# Reworking a helical minibinder against a Flavobacterium response regulator

The starting design was a 94-residue helical minibinder aimed at a Flavobacterium response regulator, possibly just one domain of that protein.

Target: MNKNTIVLVDDDLTINYFHKRLLKIYFDQEFIQTCFNGKQAIDTLLSLNESLDKDDNVTVLLDLNMPVMNGWEFLAEFHSFKTELKFNCSIYIITSSINPEDKKHGVSDFNVSNFFNKPLSKNDVELIFNK

Starting binder: MEEEKIKELIKIAKKDSKDIKKISFVKVVRLLASLDLPDPEITDEDAEEILEELFEDMEESYEKVKEKNPDITEEEFAKQFFSKLLKILKKQLQ

Structure prediction before any mutation:
């Protein structure tokens, strides 16, 4: 039924809870995965590559400011292996303040789909997922 | 998280508590319900479900925070988590 997997990437545990609850309006909990840094997000995407295929969609909701591996470091690593992924993968940056230079950089260098301010609204989620 | 704690907090959420410390829980439950329900007259069953989900996530979050800060008590964590969650909910549901 749901062919959409959502990967929440944020070190803020309260934000992850809130976003997960928002997403559960539209998606079953088993399709929502939470990561607390870029390294966990990489590991999660590679794990999904073992079970998903070209008909599957993965949406990454990515914070920029995280410990261990920040959002920009994640994007650089993701860019190096994204052509090896079997599924369709879209990345949205969710950040406290949208910086025009960051927006240009994310789009031009990493093909980021869009930027949103955190916390996401219900309307933001509906826009991301065409609801 | 202990099932007994869940049942106690469900009772608090179902009653308007005169205890000032407990008012935050009731407000959080009502605000969380308003995300899902267009008319926010929640049932006891809805409140139970919301609280169970919230405390499952809080327990997972507490364990992760303990990895970085072993001295944090469950009470300190819960206060920080609820305070931040309430701010988020007020901002998003205006």
């Amino acid at each position: 039924m749901n062919k959409n997997t959502i990967v929440l990437v944020d070190d803020d545990l309260t934000i992850n809870y809130f976003h997960k609850r928002l997403l559960k309006i539209y998606f079953d909990q088993e399709f929502i995965q939470t990561c607390f840094n870029g390294k966990q997000a990489i590991d999660t995407l590679l794990s999904l590559n073992e079970s998903l295929d070209k008909d599957d969609n993965v949406t990454v909701l990515l914070d920029l400011n995280m410990p261990v591996m920040n959002g920009w470091e994640f994007l650089a690593e993701f860019h190096s292996f994204k052509t090896e992924l079997k599924f369709n993968c879209s990345i949205y940056i969710i950040t406290s303040s949208i910086n025009p230079e960051d927006k240009k950089h994310g789009v031009s260098d990493f093909n980021v789909s869009n930027f949103f301010n955190k916390p996401l609204s219900k309307n933001d989620v509906e826009l991301i997922f065409n609801k | 998280m202990e099932e007994e704690k869940i049942k106690e907090l469900i009772k608090i959420a179902k009653k308007d508590s005169k205890d000032i410390k407990k008012i935050s829980f009731v407000k959080v439950v009502r605000l969380l319900a308003s995300l899902d329900l267009p008319d926010p007259e929640i049932t006891d069953e809805d409140a139970e479900e919301i609280l169970e989900e919230l405390f499952e996530d809080m327990e997972e979050s507490y364990e992760k925070v303990k990895e970085k800060n072993p001295d944090i008590t469950e009470e300190e964590f819960a206060k920080q988590f609820f305070s931040k969650l309430l701010k988020i909910l007020k901002k998003q549901l205006q």

Binder helices 2, 3 and 4 lay against the target helix carrying Leu13, Thr14, Tyr17 and Phe18. Acidic binder residues met the target's Lys20, Arg21 and Lys24, while helix 4 reached its loop around Pro119.

All structures and binding changes here came from a model's assessment of each interface, with nothing measured. Each variant was compared with the baseline, the best design up to that point. Replacements always refer to the binder.

## Glu53Asp, Ser61Phe, Lys64Arg

This variant was predicted to improve binding and became the baseline. Where Ser61 had touched only the target's Leu13, Phe61 also reached Tyr17 and Phe36, plausibly covering more nonpolar surface. Asp53 gave up the salt bridge to target Arg21, kept the one to Lys24 and hydrogen-bonded to Tyr17. Arg64 stayed against target Phe36. No replacement could be credited individually.

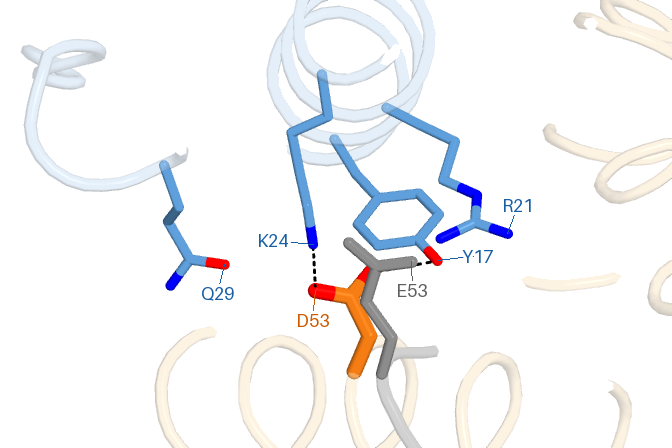
Glu53Asp near target Tyr17, Arg21 and Lys24, with the old side chain gray, the new one orange and target residues blue. Dashes in these pictures mark polar contacts in a single prediction; some don't hold up in repeat predictions, and the text doesn't count them.

## Asp53Ser, Leu54Phe, Asp57His, Phe81Tyr

Predicted affinity fell sharply, and the model could not place the binder reliably. All four original residues had contacted the target's Tyr17, and the aspartates had also paired with its Lys24 and Lys20. Removing those charges while crowding the tyrosine may have been too disruptive.

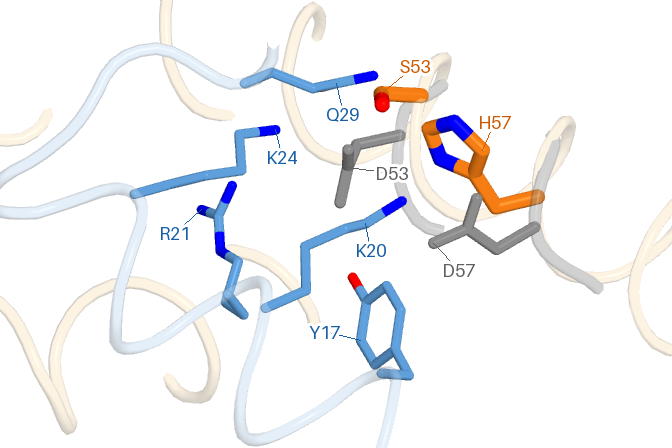
Asp57His and Asp53Ser laid onto the earlier pose, near target Tyr17, Lys20 and Lys24.

## Leu32Val, Asp53Asn, Phe61Met

These replacements made a much poorer predicted binder. The shorter Val32 lost leucine's packing against target Tyr17 and Arg21. Neutral Asn53 only grazed target Lys24, without the salt bridge or the Tyr17 hydrogen bond, and Met61 no longer reached target Phe36. Each loss could have contributed.

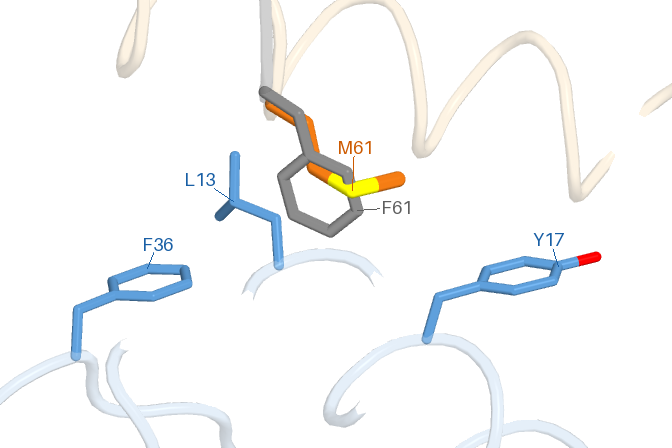
Phe61Met beside target Leu13, Tyr17 and Phe36.

## Leu32Tyr, Asp36Glu, Leu85Met, Ile88Ala

Computed binding went down steeply, leaving no trustworthy pose. Ile88 had nestled among the target's Thr14, Ile15, Phe18 and Pro119, a space alanine could hardly fill. A bulky Tyr32 may also have fitted poorly beside target Tyr17 and Arg21.

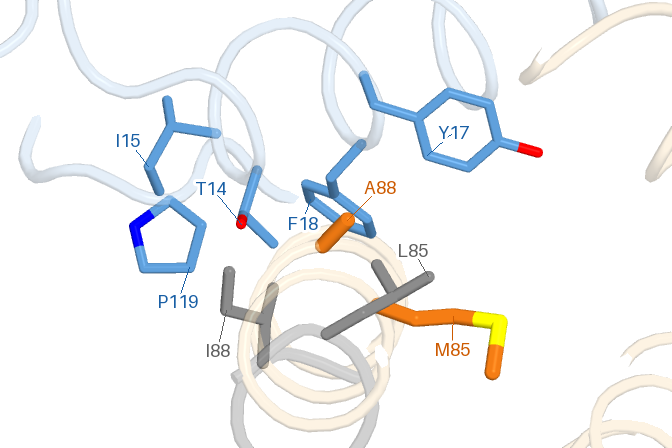
Ile88Ala and Leu85Met laid onto the earlier pose, near target Thr14, Tyr17, Phe18 and Pro119.

## Leu32Thr, Asp57His, Lys84Met

This set was predicted to destabilize the complex severely, and its geometry was uncertain. Asp57 and Lys84 had formed salt bridges with the target's Lys20 and Asp12, respectively, which histidine and methionine could not reproduce. Threonine also offered less nonpolar surface than Leu32.

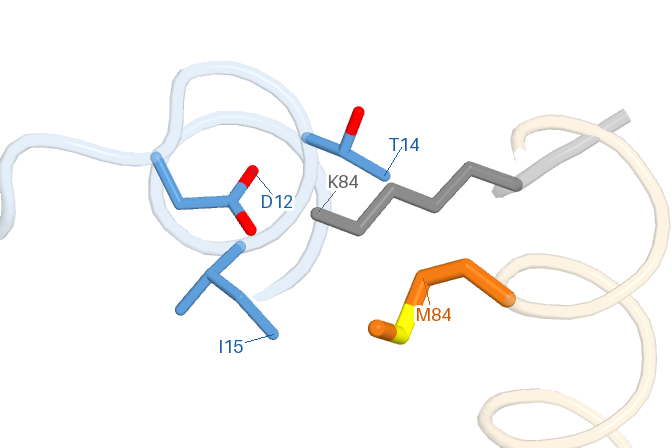
Lys84Met near target Asp12, Thr14 and Ile15.

## Asp36Glu, Leu54Phe, Lys84Glu

Predicted affinity fell, though the binder remained docked. Glu84 still touched target Thr14 but lost the salt bridge to Asp12, where like charges probably repelled. Glu36 traded contacts with target Ile25 and Lys122 for a salt bridge to Arg21. Phe54 packed against target Tyr17 as leucine had.

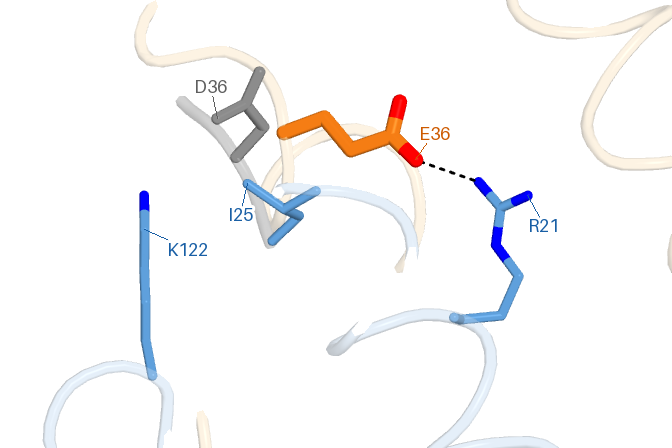
Asp36Glu near target Arg21, Ile25 and Lys122.

## Asp36Trp, Asp53Trp, Phe61Trp, Arg64Tyr

The variant was predicted to impair binding greatly, and no dependable arrangement emerged. Tryptophans removed the carboxylates that had paired with the target's Lys122 and Lys24. So much added aromatic bulk may also have kept the helices from seating.

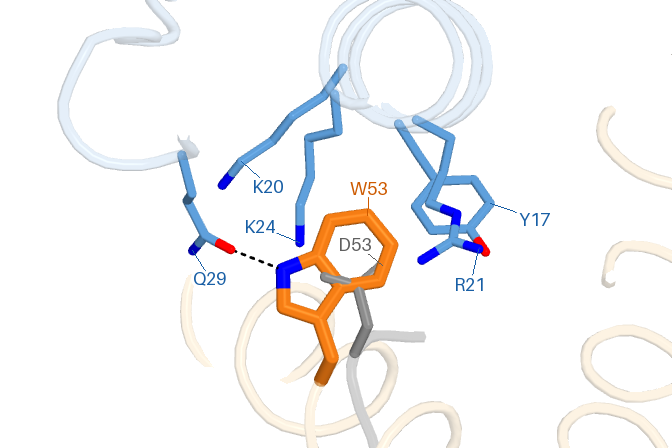
Asp53Trp near target Tyr17, Arg21 and Lys24.

## Leu32Asp, Leu54Val, Val65Ile

This was a far poorer predicted binder, with its placement unresolved. Leu32 and Leu54 had both packed against the target's Tyr17, so a charge at one position and a shorter side chain at the other likely weakened that packing. Asp32 might have paired with target Arg21, but no benefit was apparent.

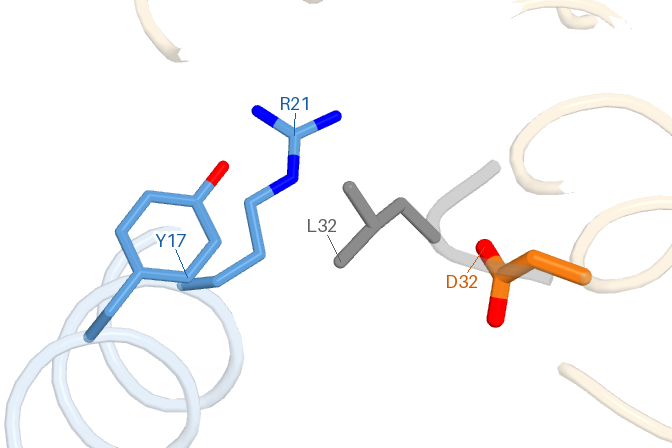
Leu32Asp laid onto the earlier pose, beside target Tyr17 and Arg21.

## Leu35Gln, Ile50Pro, Lys68Ile

Computed binding dropped heavily, and the model found no convincing fit. Leu35 had rested against the target's Phe18, Arg21 and Leu22, largely nonpolar surroundings less suited to glutamine. Ile50 had made little target contact, but proline there could have distorted binder helix 3.

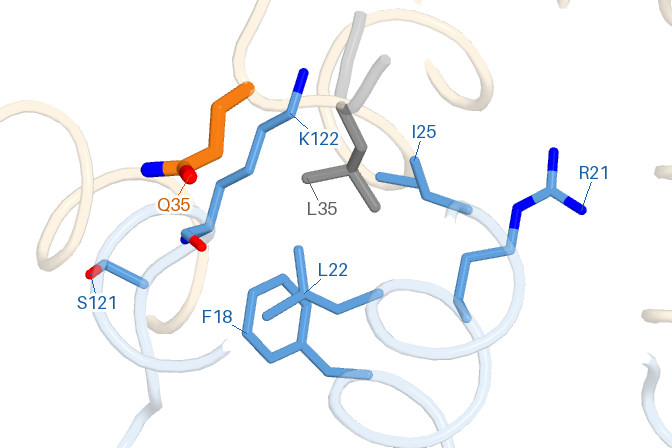
Leu35Gln laid onto the earlier pose, near target Phe18, Arg21 and Leu22.

## Phe77Tyr, Ile88Leu, Gln92Glu

Predicted affinity rose, and all three replacements were carried forward. Leu88 kept contact with target Ile15, Phe18 and Pro119 while releasing Thr14. Gln92 had hydrogen-bonded to the target backbone at Pro119 and Leu120; Glu92 did so at Lys122 and also packed against Ser121. Tyr77 merely brushed target Leu13.

Elsewhere, binder Leu85 gained contact with target Phe18, while binder Leu35 left that ring and formed a backbone hydrogen bond with target Lys122. A better fit against this loop was a plausible explanation.

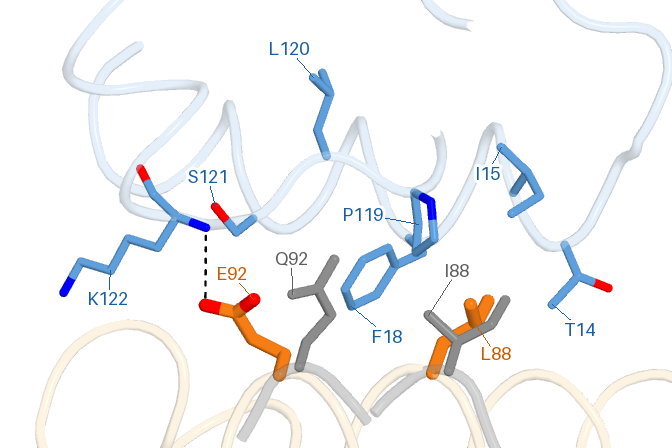
Gln92Glu and Ile88Leu near target Ile15, Phe18, Pro119 and Lys122.

## Leu35Trp, Lys84Tyr, Leu88Tyr

These replacements were predicted to destabilize the complex badly, with no reliable docking. Large rings probably overfilled the spaces the leucines had occupied beside the target's Leu22 and Phe18. Tyr84 also lacked the charge to pair with target Asp12.

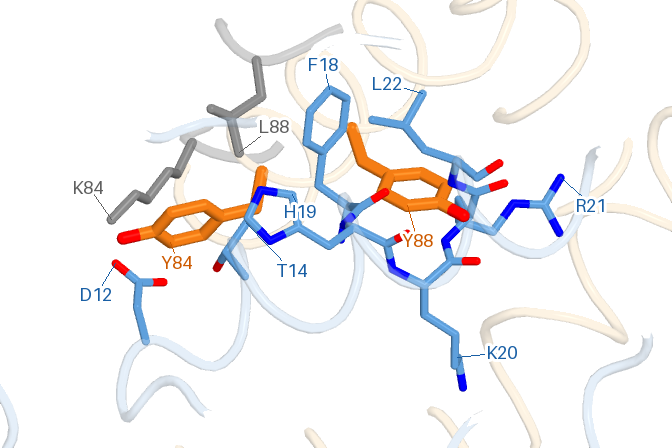
Lys84Tyr and Leu88Tyr laid onto the earlier pose, near target Asp12, Thr14 and Phe18.

## Glu8Arg, Ile12Val, Lys15Arg, Leu37Lys

Computed binding went up, making this the new baseline. These positions lay in binder helix 1 and loops, and none touched the target consistently before or after. Contacts therefore did not explain the gain, though an indirect effect on the fold or overall charge was possible.

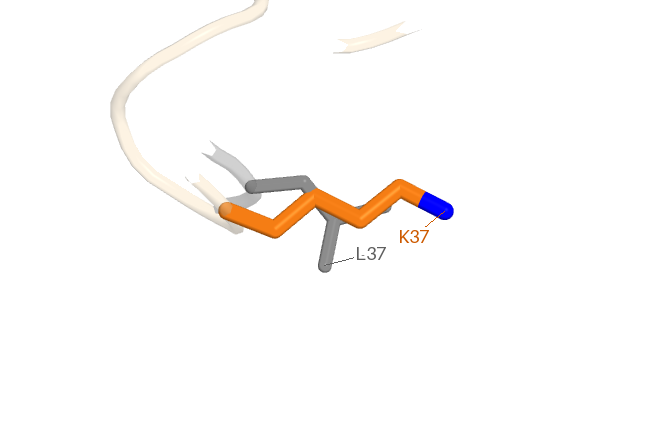
Leu37Lys, with no target residue close enough to draw.

## Leu35Ile, Asp36Ser, Phe81Ile, Lys84Tyr

Predicted affinity fell a long way, and the binder's position became uncertain. Ile81 removed a ring that had packed against target Thr14 and Tyr17, and Tyr84 again removed the charge facing target Asp12. Branching at Ile35 may also have disturbed the fit beside target Arg21 and Leu22.

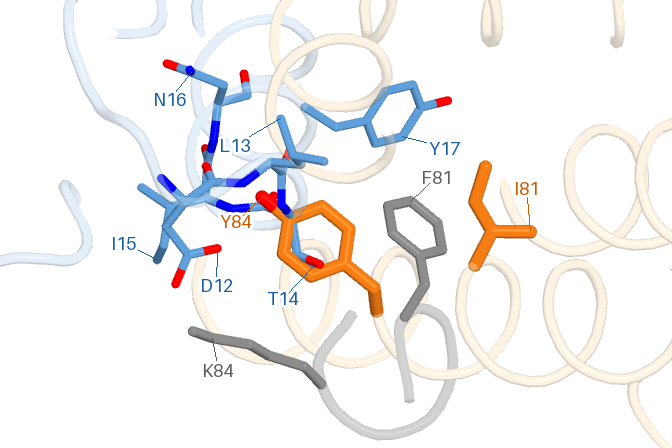
Lys84Tyr and Phe81Ile laid onto the earlier pose, near target Asp12, Thr14 and Tyr17.

## Asp36Pro, Leu54Phe, Asp57Asn

The variant was a much poorer predicted binder and lacked a credible pose. Asn57 kept aspartate's size but not the charge that had paired with target Lys20. Phe54 had appeared in a docked variant earlier, so suspicion fell more on Asn57 or on Pro36, which might have strained binder helix 2.

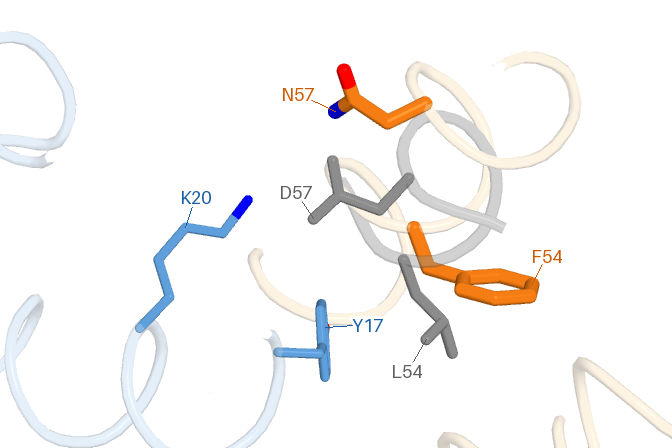
Asp57Asn and Leu54Phe laid onto the earlier pose, beside target Tyr17 and Lys20.

## Leu35Glu, Asp57Glu, Tyr77Phe, Leu88Met

This combination was predicted to impair binding severely, leaving the complex poorly defined. Glu35 put a charge where leucine had packed against target Arg21 and Leu22. Glu57 preserved its charge, but its extra length may have suited target Tyr17 and Lys20 less well. Flexible Met88 might have packed less snugly against target Phe18.

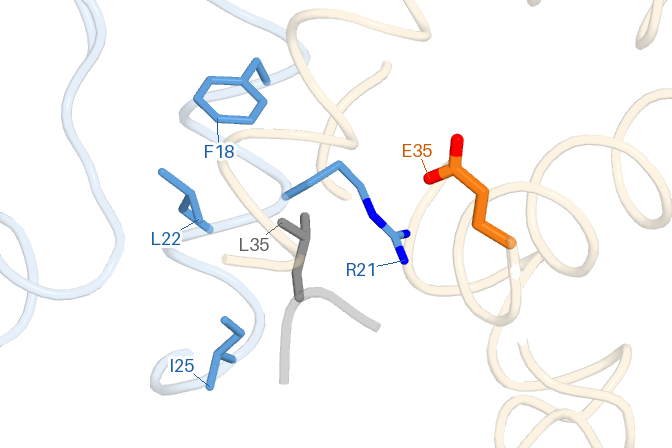
Leu35Glu laid onto the earlier pose, near target Arg21 and Leu22.

## Ser17Gly, Asp36Pro, Pro40Gly

Computed binding was essentially unchanged, so the baseline stayed. Pro36 retained contact with target Ile25 but lost the backbone hydrogen bond to Lys122. New salt bridges from binder Glu49 to target Arg21 and Lys24 may have compensated. Both glycines sat in loops without lasting target contact. This tolerance suggested that Pro36 alone had not caused the earlier drop alongside Phe54 and Asn57.

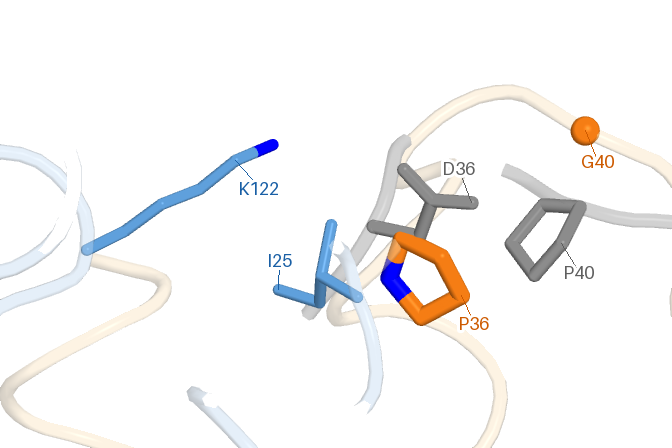
Asp36Pro and Pro40Gly, with target Ile25 and Lys122.

## The final design and what the target wants

The best design carried Glu53Asp, Ser61Phe and Lys64Arg, then Phe77Tyr, Ile88Leu and Gln92Glu, then Glu8Arg, Ile12Val, Lys15Arg and Leu37Lys. It was a far better predicted binder than the start, with a confidently modelled interface.

Final binder: MEEEKIKRLIKVAKRDSKDIKKISFVKVVRLLASLDKPDPEITDEDAEEILEDLFEDMEEFYERVKEKNPDITEEEYAKQFFSKLLKLLKKELQ

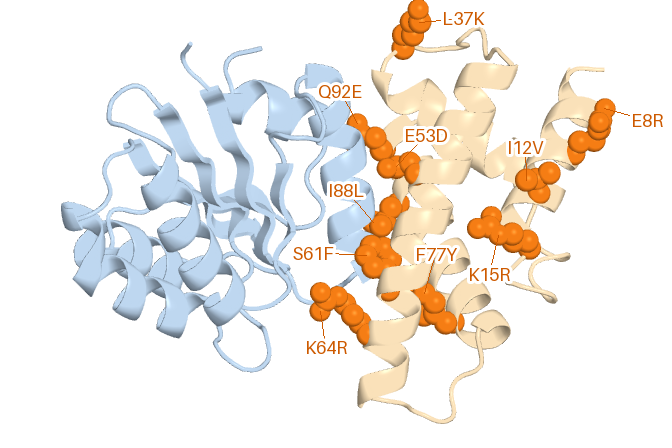
The final complex, with the target pale blue, the binder pale orange and side chains that differ from the start as orange spheres.

The predictions favored close nonpolar packing along the target helix bearing Tyr17 and Phe18. On the binder, that meant leucines at 32, 35, 54, 85, 88 and 89, Phe81 against target Thr14 and Tyr17, and Phe61 spanning target Leu13, Tyr17 and Phe36.

Around this patch they favored complementary charges: binder Asp53 facing target Arg21 and Lys24, Asp57 facing Lys20, and Lys84 facing Asp12. Binder Glu92 suited the target backbone at Lys122, while binder position 36 appeared more forgiving.

The predictions argued against neutralizing or reversing those salt-bridging charges, making the packing leucines polar or much smaller, and crowding the interface with large rings. Every variant that replaced binder Leu32, Leu35, Asp57 or Lys84 fared worse, although those replacements always came with others, so their individual importance remained an inference.